# A nanobody on the helical face of a 2'-5' RNA ligase

The surface this nanobody covers is formed by two helices, far apart in sequence, and a short loop that follows the first of them. It belongs to a 2'-5' RNA ligase from Spirosomataceae, and it mixes nonpolar side chains with small polar and charged ones.

Target sequence: MSNLCAYSLAIMPAPPIAEEVRGFKSDYRSAIGKSYGSANADGHISLDGFDAAEADYPLILAEYTRLVSQLTPFHLNFSGFGDFDRANFSAFYIKPTDESSNAIRERTQTIMKGFDKKFKKQYMQKWADESKNPHMSIGRRLTREWIALAYSLFTEYEAGFLCESFAIRKYNEKRRQYDVIDTIPLLGQNGAGEQISLF

Starting nanobody: QLQLVESGGGLVQPGGSLRLSCEASGFTPIIIVRYWYRQAPGKQRELVAFIGKNDKIFYADSVKGRFTISRDNAKNTVYLQMNSLRPEDTAIYYCVTFVRFGKLGYRYWGKGTPVTVSS

A model of the two together, with the target as the first chain:
Amino acid sequence: MSNLCAYSLAIMPAPPIAEEVRGFKSDYRSAIGKSYGSANADGHISLDGFDAAEADYPLILAEYTRLVSQLTPFHLNFSGFGDFDRANFSAFYIKPTDESSNAIRERTQTIMKGFDKKFKKQYMQKWADESKNPHMSIGRRLTREWIALAYSLFTEYEAGFLCESFAIRKYNEKRRQYDVIDTIPLLGQNGAGEQISLF
Amino acid sequence: QLQLVESGGGLVQPGGSLRLSCEASGFTPIIIVRYWYRQAPGKQRELVAFIGKNDKIFYADSVKGRFTISRDNAKNTVYLQMNSLRPEDTAIYYCVTFVRFGKLGYRYWGKGTPVTVSS
């Protein structure tokens, strides 16, 4: 029996935006006066993933490399903030623009549809609901008062970067966070059939 | 240094009103959030209300409809108008401020002003 590892495909923001998100998370922690869900997580937008045996990671890497390499780079723009507000589960996040959200959804659909069907029968594909509404979380599992506090701290945000790669992340049980383990470039076409190993 | 001076506490009968004030002074050009907390004897500190950027306001359910938070930016002062006071509102009321110096945010606490609601 193999233990399952959590693998995620995500967009990692460019360093200036990543630094701004880190600052938002730090300010939010200070304003709340204690830690909160995802306070220590790096900024990211989740696209796809699997819980799979570690021995099968080479297949995950090969498939994401094949599929992501076919995709065209795109400019990803952010505008403003939003929230999910459910009874005991909520989040506050940075929103991509409508155009950028559409660009993300189109690419995610290509990846999810094209991923090897035998592998998808063996392992449950994740993030399907989350990928329909692309977002970059500042905090998760927030109370109603902490969501209200977030809107009084963070009012406007505009940023953008050229998205030229997607990252594969693996959940690190000791750190209780995802680590980037591979980065796959969006090459725009004709990447099919050539495998790049980053080991 | 940021200094917070609360005033307006005291003894009042049930159903009465009090207006708390908290004046901030010091070298803090940007105050982002102003809070009122309270702590009753033998109880944990609880958030009562806050006012943040663009007048975003929150009230705890226990005080909603009876308490009103407001501010006067020219005087660097935040107020808590407390109406229809009940014995369970008896507590020390603390003014708290979230400010930013450079890239770091800090919370500052006042010394508190006591409020007693009793016959």

All structures and effects described here come from computation, and none has been measured in an experiment. Each mutant is made from the current lead, the best design so far, and is compared with it. The starting nanobody has no reliably predicted position on the target.

## The CDR3 loop and the CDR2 flank

The first mutant changes leucine 104 to arginine in the binder's CDR3, and the predicted interaction with the target benefits. The complex now takes a defined shape, in which Arg104 just grazes target Asp27. A positive charge may suit this acidic neighborhood better than leucine does, though so light a contact explains little. This mutant becomes the current lead.

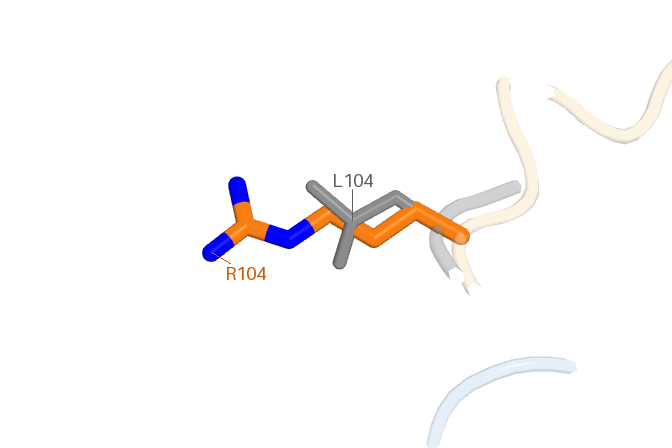
Leucine 104 to arginine, with the old side chain gray and the new one orange; target residues, blue in these close-ups, are too distant to be drawn here. Each close-up shows one of several predicted models, with close polar atoms joined by dashes; the text counts only contacts that most of the models share.

With phenylalanine 58 changed to glutamine in CDR2, modelled binding appears greatly diminished. In the current lead, the Phe58 ring rests against target Glu145, whereas the mutant cannot be placed with confidence. Glutamate has a nonpolar stretch below its charged tip, and a broad ring probably covers it better than a flexible amide can.

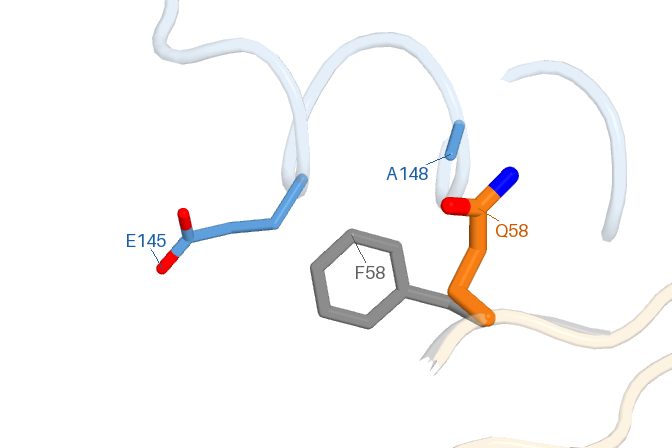
Phenylalanine 58 to glutamine, overlaid on the earlier design's pose, beside target Glu145 and Ala148.

Our model suggests that changing arginine 107 to methionine in CDR3 severely hinders recognition of the target. Arg107 lies against target Ser30 and Ala31 and hydrogen-bonds to the backbone of Ala31 and Ile32, at the end of the first helix. With methionine, no dependable arrangement emerges. The likely cost is losing a polar attachment to this helix end with nothing to replace it.

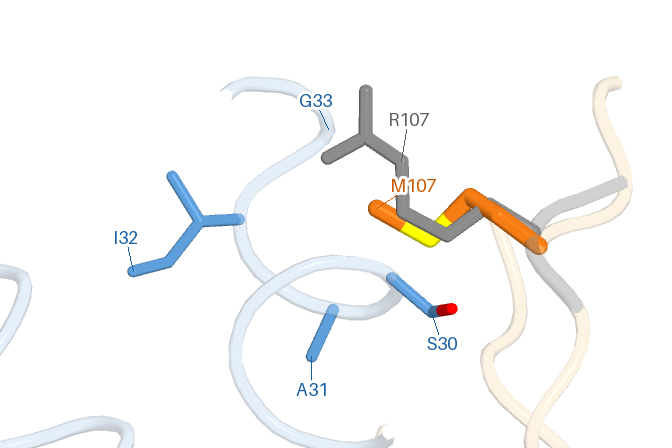
Arginine 107 to methionine, near target Ser30, Ala31, Ile32 and Gly33.

In the mutant combining isoleucine 32 to methionine in CDR1 with arginine 107 to tyrosine, predicted binding is far weaker than in the current lead. The binder's Ile32 only brushes target Ser152 and Leu153, while Arg107 holds the helix end. Once both are replaced, the binder's position is uncertain. The previous mutant casts suspicion on position 107, but this pair cannot separate the effects.

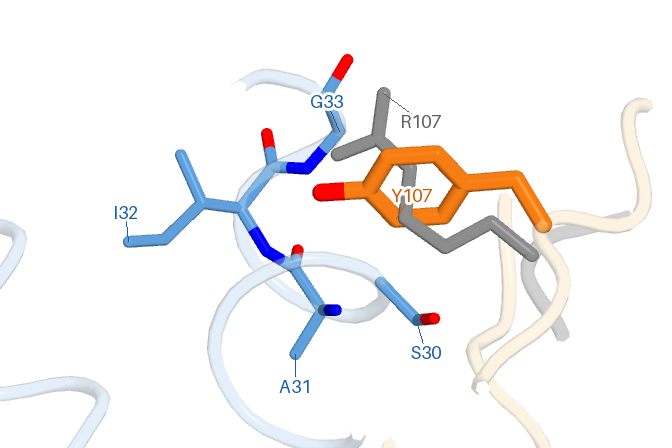
Arginine 107 to tyrosine, overlaid on the earlier design's pose, with target Ser30 through Gly33.

## The aromatic patch and its CDR2 neighbors

Changing tyrosine 35 to isoleucine in CDR1 and phenylalanine 98 to tyrosine in CDR3 places the mutant far below the current lead in the predictions. Both original rings span the two helices. Tyr35 hydrogen-bonds to the backbone of target Ala31 and leans on Leu149, while Phe98 meets target Asp27, Ser30, Ala31 and Leu153. The mutant yields no convincing complex. Isoleucine cannot make that hydrogen bond, and tyrosine adds a hydroxyl to a packed site, so either could be responsible.

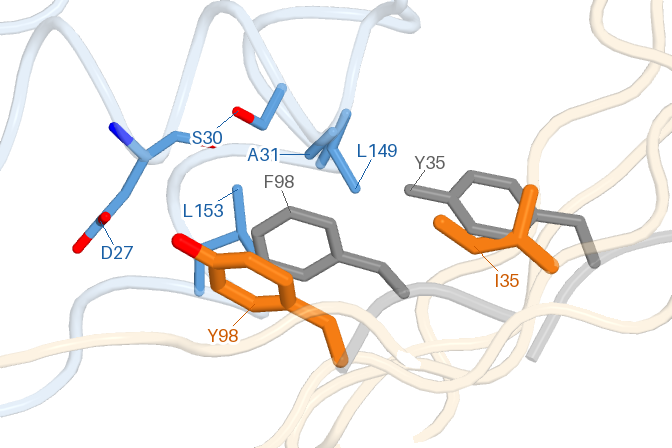
Phenylalanine 98 to tyrosine and tyrosine 35 to isoleucine, among target Asp27, Ser30, Ala31, Leu149 and Leu153.

With lysine 53 changed to isoleucine in CDR2, the expected affinity falls. Lys53 sits against target Ser152, and their backbones share a hydrogen bond, whereas Ile53 scarcely reaches that serine. Binder Ile32 gains packing against target Leu153, and binder Asn54 gains a hydrogen bond to the backbone of target Tyr151, but these do not compensate. Isoleucine branches close to the main chain and may shift the loop.

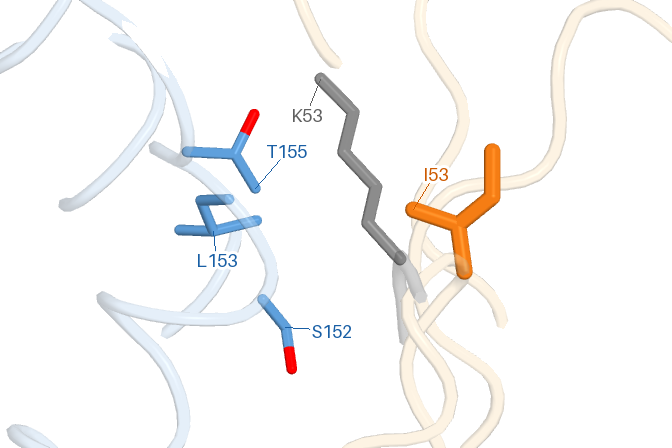
Lysine 53 to isoleucine, beside target Ser152, Leu153 and Thr155.

When the substitution is phenylalanine 50 to methionine, also in CDR2, the computed interaction suffers badly. Phe50 covers target Ala148 and Leu149 on the second helix, and without it the nanobody finds no settled position. Methionine is hydrophobic too, which suggests that this patch needs the flat, rigid shape of a ring. The current lead still carries only Arg104 as a change.

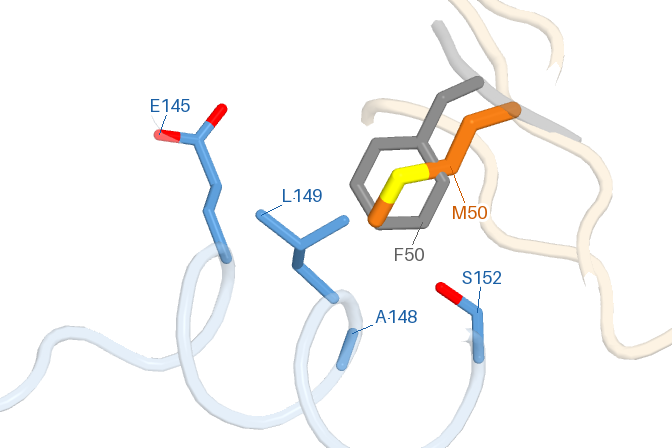
Phenylalanine 50 to methionine, facing target Glu145, Ala148, Leu149 and Ser152.

## The end of the first helix and the surrounding binder loops

In the presence of two CDR3 substitutions, tyrosine 106 to asparagine and arginine 107 to alanine, modelled binding appears greatly enhanced. Tyr106 has no consistent partner, but Asn106 hydrogen-bonds to target Ser30. Ala107 gives up the arginine's contacts and bonds to the same serine through its backbone.

Other contacts shift as well. Binder Phe50 gains target Ser152, binder Arg104 settles against target Gly23, and binder Phe98 leaves target Ser30. Binder Arg100 trades a salt bridge with target Asp27 for a hydrogen bond to the backbone of target Leu153. Smaller side chains plausibly let CDR3 reseat with a new polar attachment, although neither substitution can be credited alone. Both pass into the current lead.

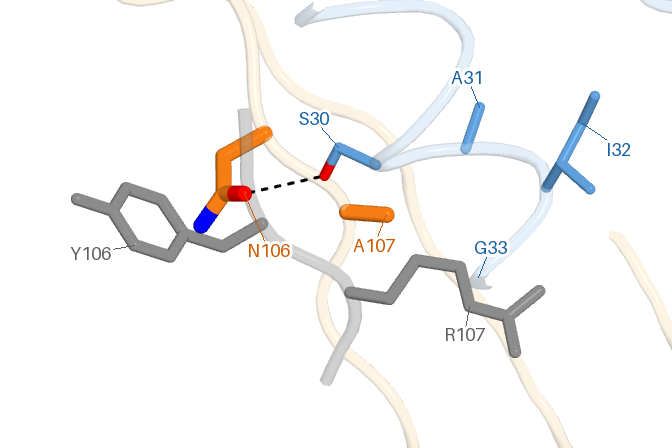
Arginine 107 to alanine and tyrosine 106 to asparagine, with target Ser30 through Gly33.

Our model suggests that changing isoleucine 30 to glycine in the binder's CDR1 has little effect on recognition. Neither residue keeps in contact with the target, which probably explains why the whole side chain is dispensable. The substitution is not kept.

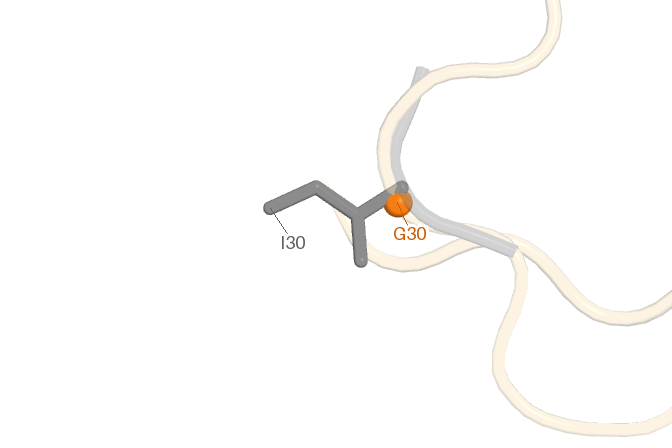
Isoleucine 30 to glycine, with no target residue near enough to draw.

In the mutant pairing lysine 103 to glycine with asparagine 106 to valine, both in CDR3, predicted binding is much weaker than in the current lead. Lys103 forms a salt bridge with target Glu20, and Asn106 bonds to target Ser30. Neither replacement offers that chemistry, and the model no longer locates the binder reliably. Either loss may matter, as may the flexibility that glycine adds.

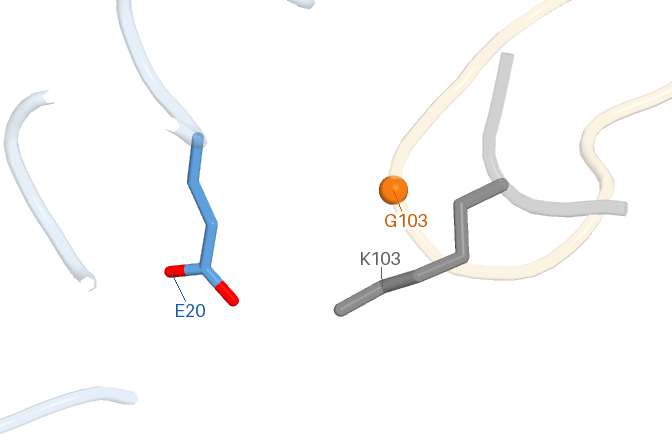
Lysine 103 to glycine, near target Glu20.

Changing glycine 52 to aspartate and phenylalanine 58 to asparagine, both in CDR2, puts the mutant far below the current lead in the calculations. Gly52 only skims target Ser152, while Phe58 lies over target Glu145 and Ala148. The mutant has no well-defined placement. This resembles the earlier exchange of Phe58 for an amide, though the pair alone cannot assign the blame.

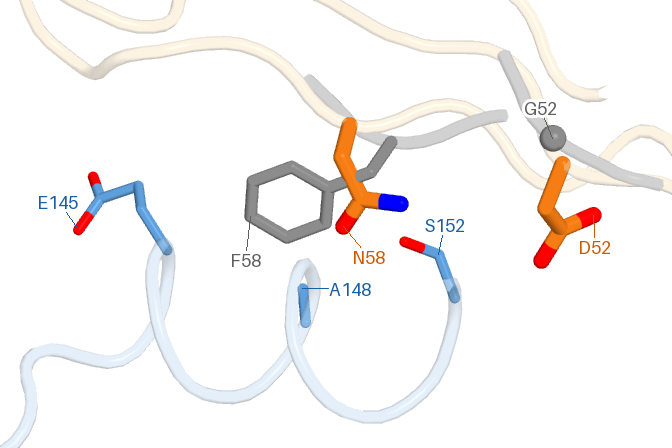
Phenylalanine 58 to asparagine and glycine 52 to aspartate, with target Glu145, Ala148 and Ser152.

With isoleucine 32 changed to asparagine in CDR1 and alanine 107 to asparagine in CDR3, the expected affinity falls sharply. Binder Ile32 lightly touches target Ser152 and Leu153, and the Ala107 backbone bonds to target Ser30. No trustworthy complex is predicted for the mutant. Asparagine could in principle keep that backbone bond, so crowding at 107 or added polarity at 32 may be the cause.

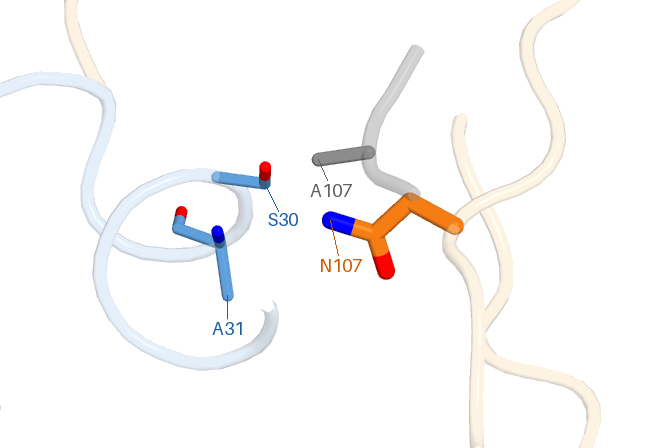
Alanine 107 to asparagine, beside target Ser30 and Ala31.

## The CDR1 edge and the site at target Ser152

When the substitution is proline 29 to serine in CDR1, the computed interaction is essentially unaffected. Neither residue has a lasting contact with the target, and the loop apparently tolerates losing proline's rigidity. The current lead stays as it is.

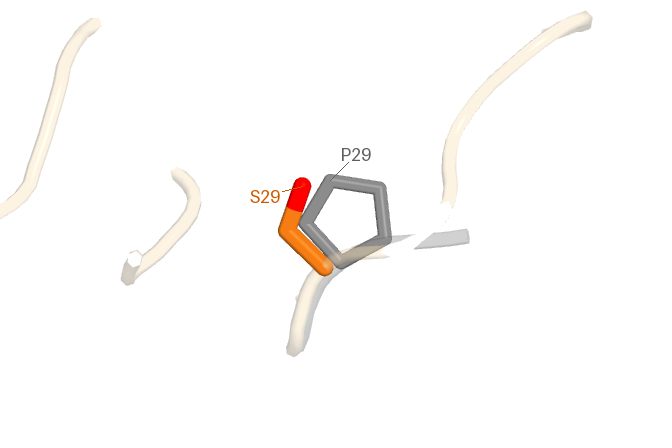
Proline 29 to serine, with no target residue within drawing range.

In the presence of both proline 29 to serine and glycine 52 to aspartate, modelled binding appears enhanced. Ser29 still has no steady partner. In CDR2, however, Asp52 presses against target Ser152 and hydrogen-bonds to it, where glycine hardly made contact. A short carboxylate is a natural partner for a serine hydroxyl.

Because Ser29 alone is neutral, Asp52 probably supplies the gain. That in turn points to the loss of Phe58 as the problem in the earlier mutant carrying Asp52. Both Ser29 and Asp52 join the current lead.

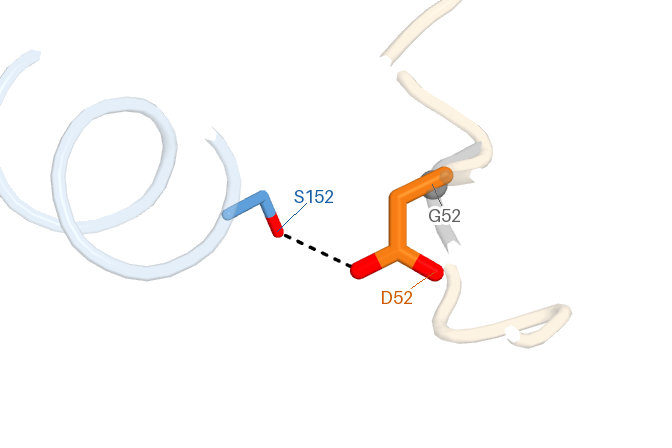
Glycine 52 to aspartate, next to target Ser152.

## CDR3 between the helices

Our model suggests that changing phenylalanine 98 to histidine strongly hinders recognition. Phe98 fits against target Asp27, Ala31 and Leu153. His98 keeps Asp27 and Leu153 but loses Ala31, and binder Arg100 loses its bond to the target's Leu153 backbone. The smaller, more polar ring seems to fill this site poorly and to disturb the neighboring loop.

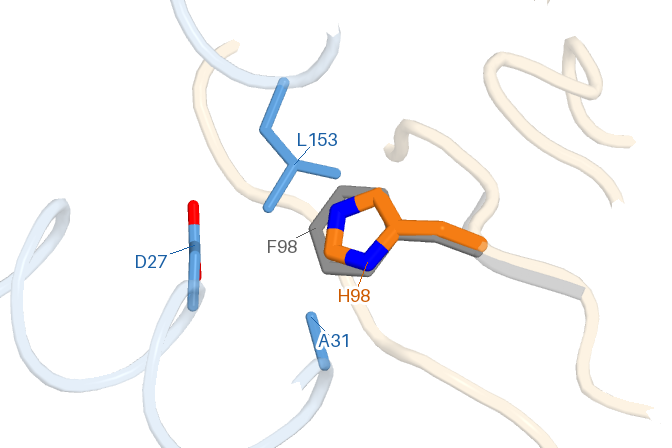
Phenylalanine 98 to histidine, among target Asp27, Ala31 and Leu153.

In the mutant combining lysine 56 to asparagine in CDR2 with phenylalanine 98 to tyrosine, predicted binding is far weaker than in the current lead. Asn56 drops the lysine's faint contact with target Tyr151 and Ser152, and binder Asp52 no longer packs against Ser152. Tyr98 retains all of the phenylalanine's partners, so the contacts hardly explain so large a drop. Both mutants containing Tyr98 fare poorly, hinting at an unwelcome hydroxyl, but neither isolates it.

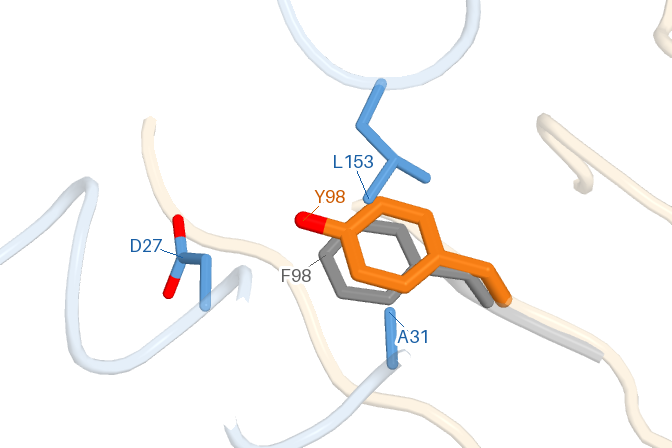
Phenylalanine 98 to tyrosine, among target Asp27, Ala31 and Leu153.

With arginine 100 changed to asparagine in CDR3, the expected affinity falls steeply. Arg100 hydrogen-bonds to the backbone of target Leu153, and the mutant cannot be positioned with any assurance. Asparagine can also donate hydrogen bonds, but it is probably too short to span the gap.

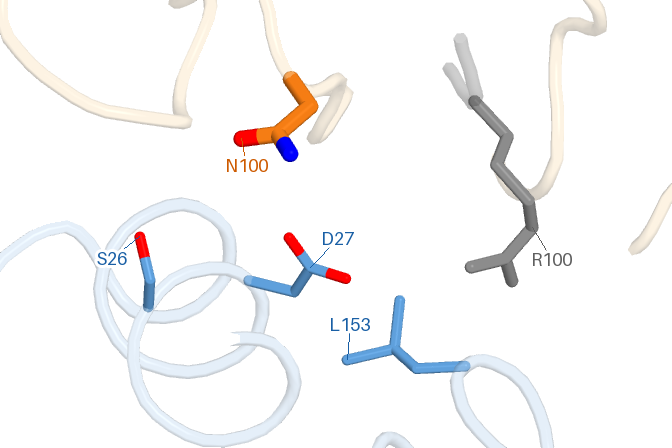
Arginine 100 to asparagine, overlaid on the earlier design's pose, with target Ser26, Asp27 and Leu153.

## The whole interface

The best design in the series combines proline 29 to serine, glycine 52 to aspartate, leucine 104 to arginine, tyrosine 106 to asparagine and arginine 107 to alanine. It ranks far above the start, and its interface is predicted with confidence.

Final nanobody: QLQLVESGGGLVQPGGSLRLSCEASGFTSIIIVRYWYRQAPGKQRELVAFIDKNDKIFYADSVKGRFTISRDNAKNTVYLQMNSLRPEDTAIYYCVTFVRFGKRGNAYWGKGTPVTVSS

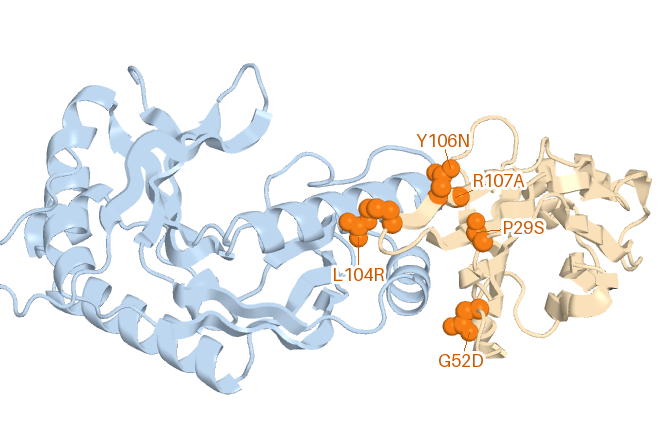
The final complex, with the target pale blue, the binder pale orange and the side chains that differ from the start as orange spheres.

The predictions favor a binder that lays aromatic rings across the target's Ala31, Ala148, Leu149 and Leu153. Phenylalanine is preferred at binder positions 50, 58 and 98, each supported by a single substitution. Tyr35 also spans the helices, though its contribution is not isolated.

Around these rings, the predictions favor polar side chains of suitable reach. A short aspartate at 52 meets target Ser152, while asparagine at 106, paired with a small alanine at 107, engages target Ser30. Long arginines suit position 100, which reaches the target's Leu153 backbone, and position 104, which in the final model forms salt bridges with target Glu20 and Asp27.

Binder positions 29 and 30 tolerate the substitutions tried. The changes to avoid, on this computed evidence, are flexible or more polar replacements for the phenylalanines, isoleucine at 53, a short amide at 100, and removing a polar link to the end of the first helix without supplying another.